# Mutating a nanobody against a YCII-related domain protein

The target, a YCII-related domain protein from unclassified Syntrophaceae: MVIITSRYTKPLEVIDSLLAEHRAFLAEHYRQSKFIVSGPQNPRVGGAILATVGIDEAREIMKKDPFTVHGAAEYSFIEFTPGSHDPRFACFLK

The starting binder, a nanobody: DVQLQESGGGLVQAGGSLRLSCAASGSLDDFGMLGWWRQAPGKEREFVARIANDGSTLLADSVKGRFTISIDSAENTLALQMNRLKPEDTAVYYCFAFLTRFYWGQGTQVTVSS

Predicted structure:
Amino acid sequence: MVIITSRYTKPLEVIDSLLAEHRAFLAEHYRQSKFIVSGPQNPRVGGAILATVGIDEAREIMKKDPFTVHGAAEYSFIEFTPGSHDPRFACFLK
Amino acid sequence: DVQLQESGGGLVQAGGSLRLSCAASGSLDDFGMLGWWRQAPGKEREFVARIANDGSTLLADSVKGRFTISIDSAENTLALQMNRLKPEDTAVYYCFAFLTRFYWGQGTQVTVSS
Repeated sequence: MVIITSRYTKPLEVIDSLLAEHRAFLAEHYRQSKFIVSGPQNPRVGGAILATVGIDEAREIMKKDPFTVHGAAEYSFIEFTPGSHDPRFACFLK
Repeated sequence: DVQLQESGGGLVQAGGSLRLSCAASGSLDDFGMLGWWRQAPGKEREFVARIANDGSTLLADSVKGRFTISIDSAENTLALQMNRLKPEDTAVYYCFAFLTRFYWGQGTQVTVSS
């Protein structure tokens, strides 16, 4: 399981202009059962994604993100193995 | 919004079998995962089984080896085959679909008598 975080490298006006394409990219990876949850950081300096895939696949996926394609964000990846979970999270495990 | 409707619930003797079905108003292929949760009287809702878009399955330990989850693509239905039923399996069973949020059916009652 991978935590993906981003830092925006362009003004929020540019980020906002790409949101529709970014959301389409997210939706496809939710449909493939590769993303669990995503959203903006608070404060809004970047975003976060929780992914079911391994770190190498997560890196390949994020190359296709419109934010990456337009040079508007940089991503960091933390791979971890779920040790414990809330029972309501059970369907997202492998 | 997707509408989900369960069917196939009922009363069965312990050791018996039931097959639950879940019909959807939209294509089941549009979701990242599909599955079943259940709620027994006085208990919290409990995970039962899910099937992901890639065909991978996960079953709760309490039903592993007894229940099977599948998709009938021709009928656009999700199924739960329940074998060797126990009184502990008595619950309302809810179909779900997940993309970025959960969609739930209304539930179907399964009662297993000893």

The site brought together two parts of the target. One, the helical stretch Tyr30, Arg31 and Gln32, met the binder's Asn53, Leu99 and Thr100. The other, helical Arg88, Ala90, Cys91 and Phe92 with the loop residue Leu93, met the binder's Met33, Arg50, Leu58 and aromatic side chains from the framework and CDR3.

Residues are numbered sequentially along each chain, not by an antibody scheme. All structures and binding effects described here were computed, and none was measured. Each design was made from the running best, initially the starting nanobody, and compared with it.

## 1. Binder positions 56 and 99

With aspartate in place of Ser56 and serine in place of Leu99, the binder was predicted to outperform the running best. Position 56, in CDR2, made no steady contact before or after. In CDR3, Leu99 had packed against the target's Tyr30 and Arg31, whereas serine only grazed them and Ala27. The binder's Phe98 now reached that tyrosine, perhaps because it had more room. Neither mutation could be credited alone, and both were carried forward.

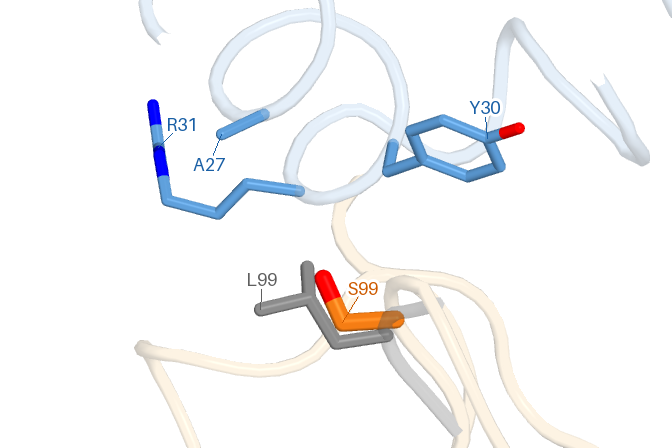
Serine (orange) in place of Leu99 (gray), with the target's Ala27, Tyr30 and Arg31 in blue. The close-ups each come from a single predicted structure, whose polar contacts are dashed; only those that persist from model to model count as bonds in the text.

## 2. Binder position 53

The mutant with aspartate in place of Asn53 looked, in prediction, like a large step backward. This CDR2 asparagine had rested against the target's Arg31 and Gln32, but the mutant could not be placed reliably. Although aspartate might seem a natural partner for arginine, it lacks the amide's hydrogen-bond donor and carries a charge that is costly to bury.

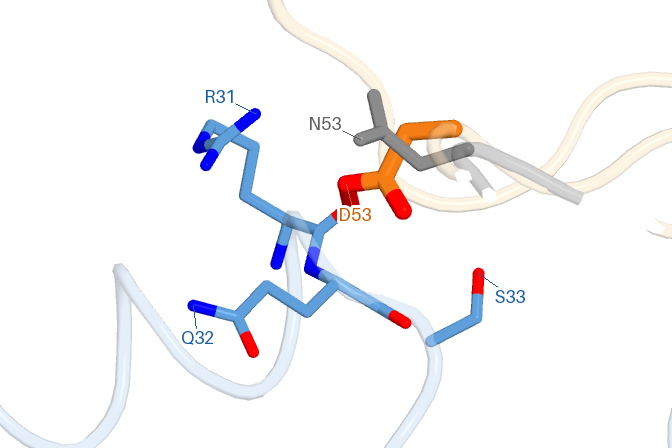
Aspartate in place of Asn53, with the target's Arg31, Gln32 and Ser33.

## 3. Binder position 31

Once histidine stood in place of Phe31, the binder was expected to grip more loosely than the running best. Either ring at this CDR1 position only brushed the target's Arg31. The binder's Asn53 gained a hydrogen bond to that arginine's backbone but lost its packing against the target's Gln32, suggesting that Phe31 acted indirectly by supporting the loops.

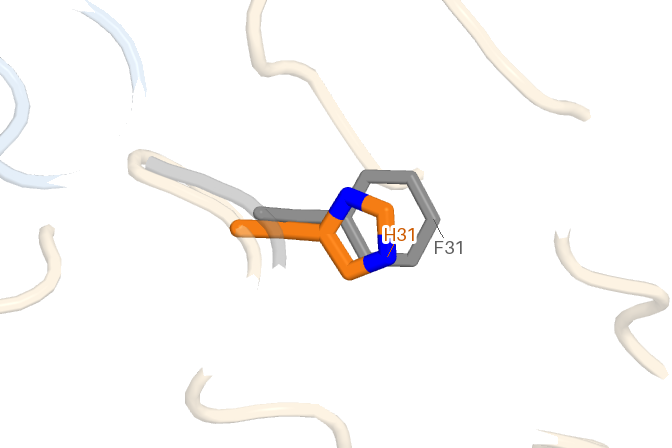
Histidine in place of Phe31, with no target residue close enough to be drawn.

## 4. Binder positions 30 and 56

Tyrosine in place of Asp30, together with serine in place of Asp56, was computed to be a severe downgrade. No dependable pose emerged. Asp30, in CDR1, had made only glancing contact with the target's Arg31, and Asp56 had no steady partner, so contacts did not explain the loss. Both mutations removed a negative charge, but their effects could not be separated.

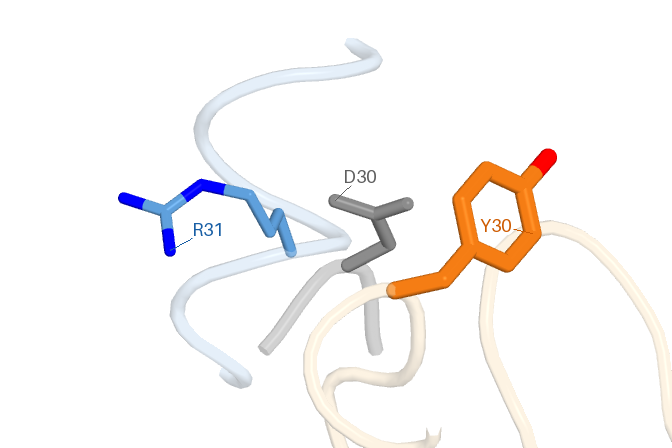
Tyrosine in place of Asp30, with the target's Arg31.

## 5. Binder position 58

For the variant with tyrosine in place of Leu58, predicted binding strength was far below that of the running best. The CDR2 leucine had lain against the target's Leu93, a simple pairing of aliphatic side chains. The mutant's position was uncertain, possibly because a long, rigid ring did not fit beside that target loop.

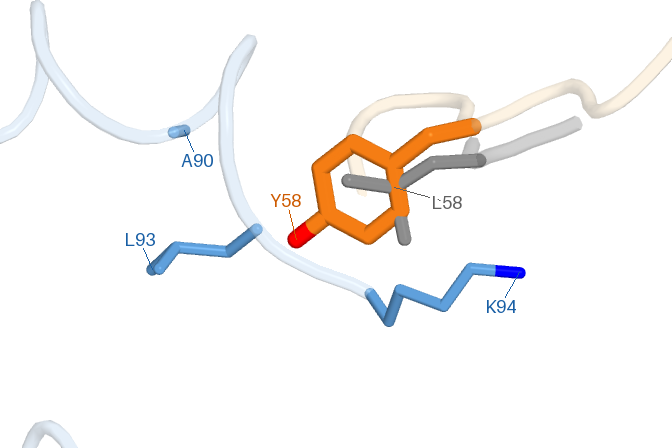
Tyrosine in place of Leu58, with the target's Ala90, Leu93 and Lys94.

## 6. Binder position 100

Alanine in place of Thr100 yielded a binder modelled as tighter than the running best. Its methyl group preserved the packing against the target's Tyr30, and the neighbouring Ser99 gained a hydrogen bond to the backbone of the target's Arg31. Removing the branched side chain may have let CDR3 settle closer. This design became the running best.

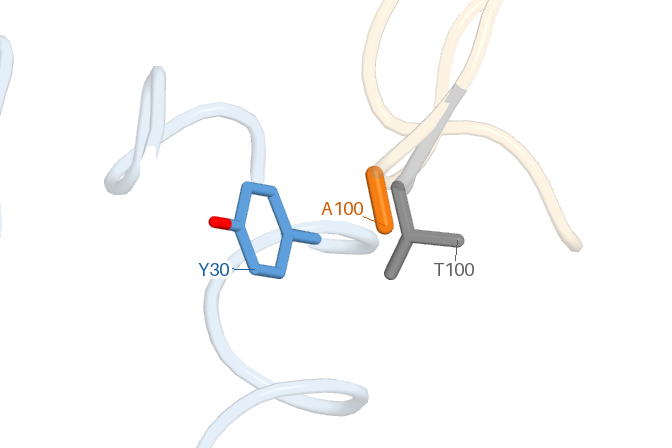
Alanine in place of Thr100, with the target's Tyr30.

## 7. Binder position 96

With tyrosine in place of Phe96, the binder was predicted to underperform the running best. Both rings, at the base of CDR3, packed against the target's Cys91. Around them, the binder's Trp37 gained contact with that cysteine, while Met33 left it for the target's Ser33. The added hydroxyl probably disturbed a snug, nonpolar cluster.

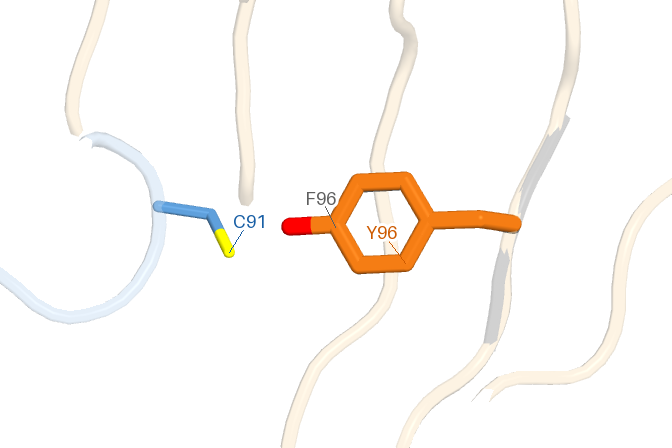
Tyrosine in place of Phe96, with the target's Cys91.

## 8. Binder position 99

The mutant with arginine in place of Ser99 looked like a major setback in the calculations. Serine had hydrogen-bonded to the backbone of the target's Arg31, whereas arginine left the binder without a credible placement. A long cation could both crowd this spot and repel the target's own arginine.

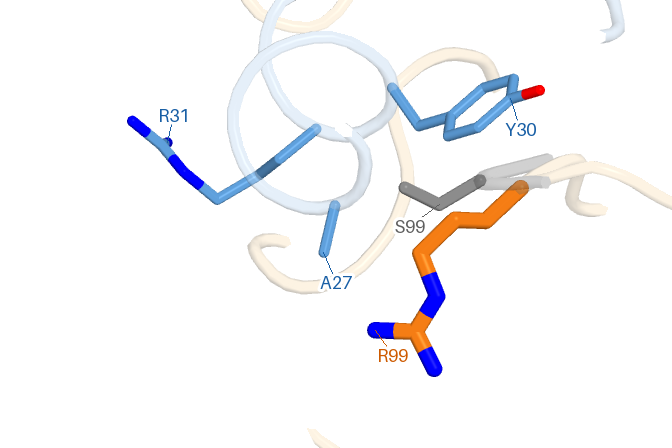
Arginine in place of Ser99, with the target's Ala27, Tyr30 and Arg31.

## 9. Binder positions 31 and 53

Once arginine stood in place of Phe31 and tryptophan in place of Asn53, the expected grip was far looser than that of the running best. Phe31 had skimmed the target's Arg31, and Asn53 had packed against it and Gln32. The double mutant found no reliable pose. Charge repulsion and excess bulk were both plausible causes, but neither was isolated.

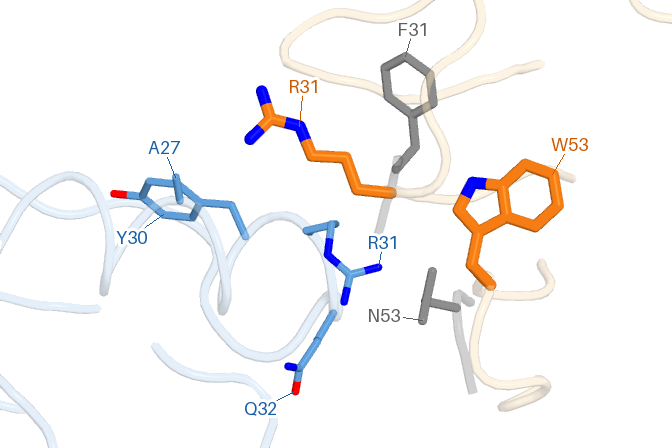
Tryptophan in place of Asn53 and arginine in place of Phe31, with the target's Ala27, Tyr30, Arg31 and Gln32.

## 10. Binder position 53

Tyrosine in place of Asn53 was computed to be a steep downgrade. The ring still packed against the target's Gln32 but gave up Arg31. Together with the aspartate result, this suggested that the position needed both the compact size and the neutral amide of asparagine.

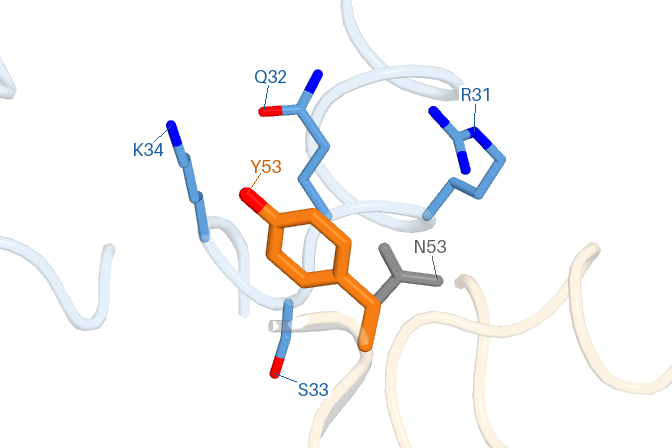
Tyrosine in place of Asn53, with the target's Arg31, Gln32, Ser33 and Lys34.

## 11. Binder positions 50 and 100

For the variant with valine in place of Arg50 and glycine in place of Ala100, predicted binding strength was much lower than for the running best. No trustworthy pose was obtained. Arg50, in CDR2, had packed against the target's Cys91 and hydrogen-bonded to the backbone of Cys91 and Leu93, bonds that a valine side chain cannot make. Glycine removed the methyl that had touched the target's Tyr30. Either loss could have been responsible.

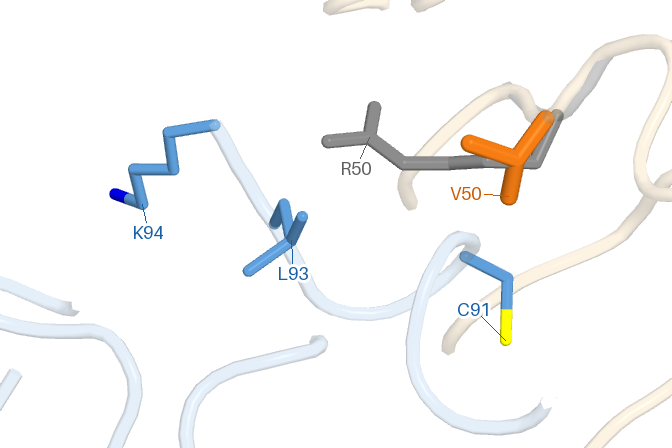
Valine in place of Arg50, laid onto the earlier design's pose, with the target's Cys91, Leu93 and Lys94.

## 12. Binder position 98

Isoleucine in place of Phe98 yielded a binder modelled as far looser than the running best. This CDR3 ring had touched the target's Tyr30 and Phe92, bridging the two parts of the site. The mutant could not be positioned with confidence. Isoleucine is also hydrophobic, but it probably lacked the reach and flat face needed to meet both aromatic residues.

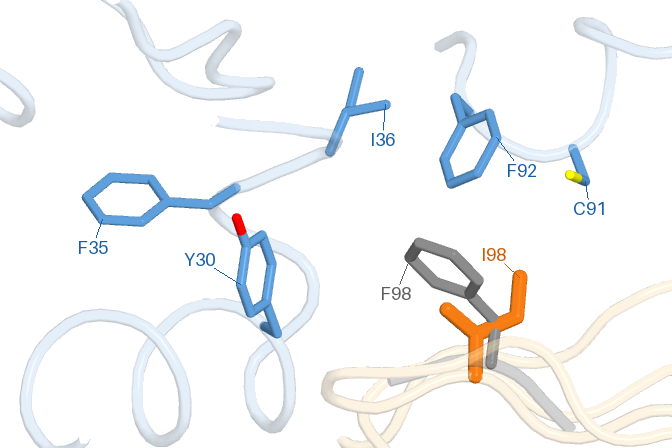
Isoleucine in place of Phe98, with the target's Tyr30, Phe35, Ile36, Cys91 and Phe92.

## 13. Binder position 96

With histidine in place of Phe96, the binder was predicted to fall far short of the running best. The smaller ring scarcely reached the target's Cys91. The binder's Trp37 picked up that contact, but Ser99 lost its hydrogen bond to the target's Arg31. As with tyrosine, a more polar ring seemed ill suited to this position.

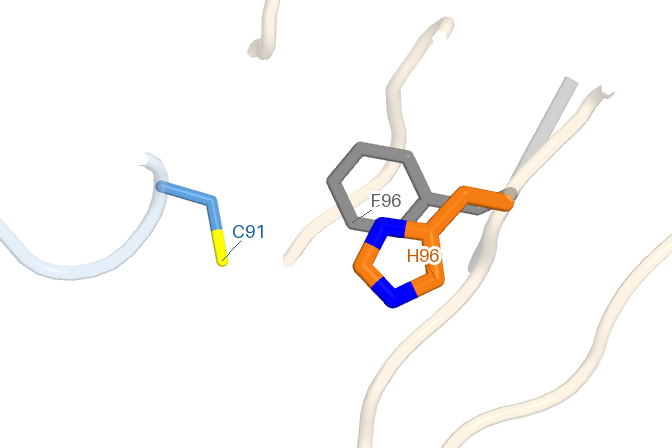
Histidine in place of Phe96, with the target's Cys91.

## 14. Binder position 33

The mutant with phenylalanine in place of Met33 looked, in prediction, like an improvement. The CDR1 methionine had packed against the target's Cys91 and Phe92. The ring gave up Cys91, kept Phe92 and reached the target's Ser33 and the strand residue Ile36. The binder's Phe98 also gained Ile36, and the backbone of Asp29 formed a hydrogen bond with the target's Arg31. A broad ring apparently filled this hydrophobic patch more fully, and the mutation was carried forward.

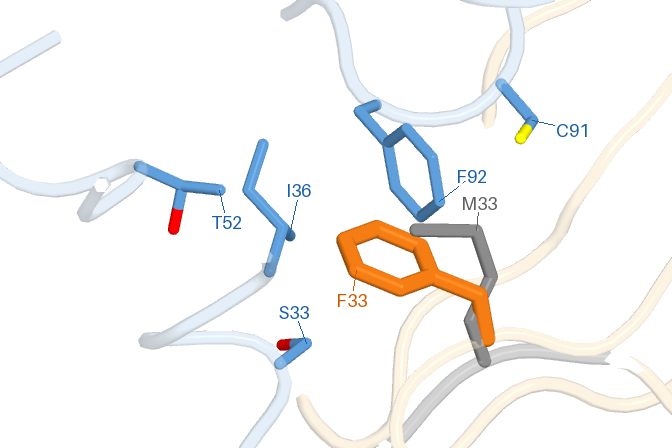
Phenylalanine in place of Met33, with the target's Ser33, Ile36, Thr52, Cys91 and Phe92.

## 15. Binder position 32

Once aspartate stood in place of Gly32, the binder was expected to grip far more loosely than the running best. The CDR1 glycine had lain lightly against the target's Tyr30, Arg31 and Ser33, and the mutant had no convincing pose. There was probably little room for a side chain, especially a charged one, although the loop may also have needed glycine's backbone freedom.

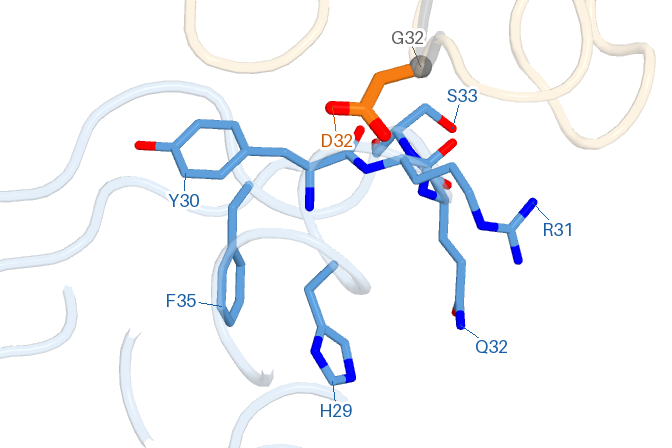
Aspartate in place of Gly32, laid onto the earlier design's pose, with target residues including Tyr30, Arg31, Gln32 and Ser33.

## 16. Binder position 33

Isoleucine in place of Phe33 was computed to be a downgrade. It held the target's Phe92 but no longer reached Ser33 or Ile36. The binder's Phe98 lost Ile36 too, and the Asp29 backbone hydrogen bond disappeared. Hydrophobicity without the ring's reach seemed insufficient.

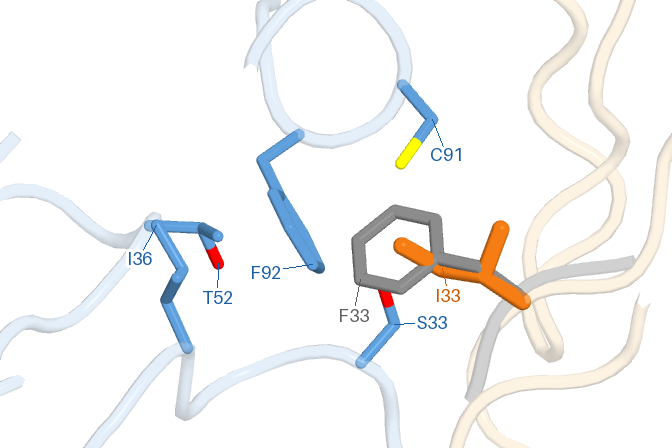
Isoleucine in place of Phe33, with the target's Ser33, Ile36, Thr52, Cys91 and Phe92.

## 17. Binder position 99

For the variant with threonine in place of Ser99, predicted binding strength was about level with the running best. Threonine only brushed the target's Ala27, Tyr30 and Arg31, and lacked serine's hydrogen bond to the Arg31 backbone. Small size therefore seemed to matter more than that bond. Serine was retained.

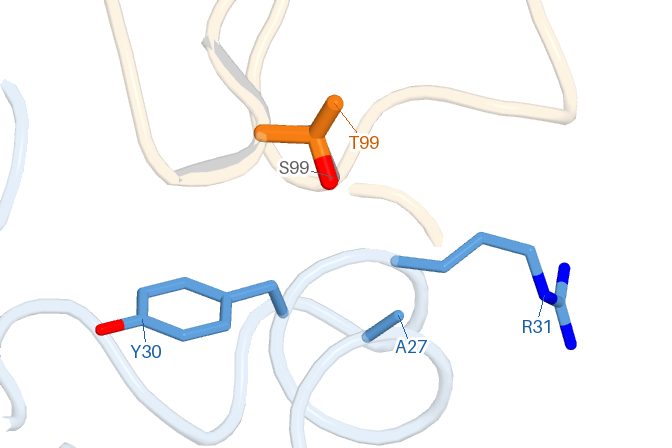
Threonine in place of Ser99, with the target's Ala27, Tyr30 and Arg31.

## 18. Binder position 29

Tyrosine in place of Asp29 yielded a binder modelled as roughly equivalent to the running best. The backbone hydrogen bond from this CDR1 position to the target's Arg31 gave way to a faint contact, so neither the bond nor the negative charge appeared essential. Aspartate was retained.

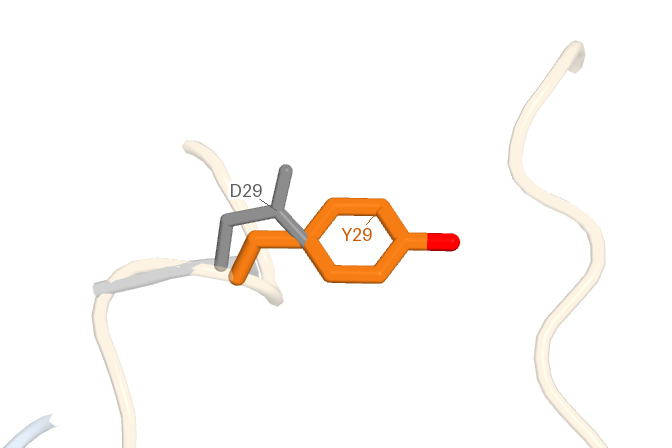
Tyrosine in place of Asp29, with no target residue close enough to be drawn.

## 19. Binder position 33

With glutamine in place of Phe33, the binder was predicted to perform far worse than the running best. Glutamine kept the target's Phe92 and hydrogen-bonded to the backbone of Cys91, which the binder's Trp37 also came to touch. However, the target's Ser33 and Ile36 were lost. One new hydrogen bond apparently could not repay the cost of putting a polar group in a largely hydrophobic patch.

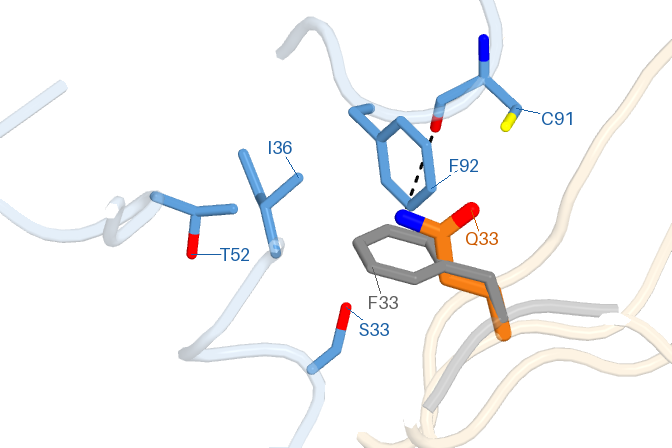
Glutamine in place of Phe33, with the target's Ser33, Ile36, Thr52, Cys91 and Phe92.

## The overall best design

Design 14 was the overall best, carrying phenylalanine in place of Met33, aspartate in place of Ser56, serine in place of Leu99 and alanine in place of Thr100. It was predicted to bind far better than the starting nanobody, and its interface was modelled with confidence.

Its sequence: DVQLQESGGGLVQAGGSLRLSCAASGSLDDFGFLGWWRQAPGKEREFVARIANDGDTLLADSVKGRFTISIDSAENTLALQMNRLKPEDTAVYYCFAFSARFYWGQGTQVTVSS

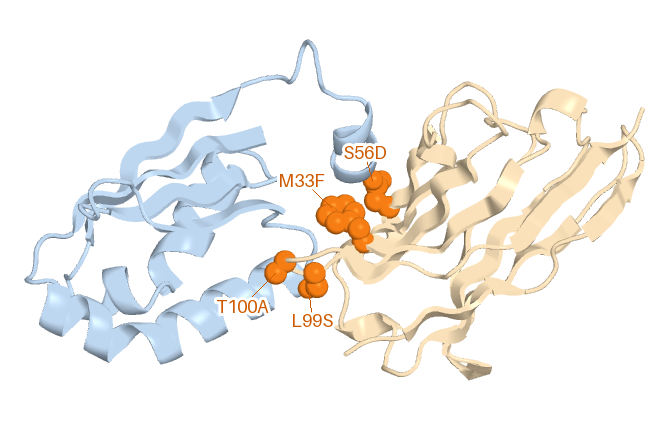
The whole final complex, with the target in pale blue, the binder in pale orange and the side chains that differ from the start as orange spheres.

## What the target wants from a binder

The predictions favored an aromatic, nonpolar core, with phenylalanine at binder positions 33, 96 and 98. Together these rings covered the target's Tyr30, Ser33, Ile36, Cys91 and Phe92, and every aliphatic or more polar substitute tried fared worse. The binder's Trp37, Phe47 and Phe102 extended this surface and Arg50 bonded to the target's backbone, although none was tested alone.

Against the target's Tyr30 to Gln32 stretch, the predictions favored compact, uncharged side chains: glycine at binder position 32, asparagine at 53, serine or threonine at 99 and alanine at 100. Phe31 and Leu58 were best left alone despite little or no contact in the final model, whereas position 29 tolerated tyrosine. The changes to avoid were added charge at positions 32, 53 and 99, large rings at 53 and 58, and any trade of core packing for a single hydrogen bond.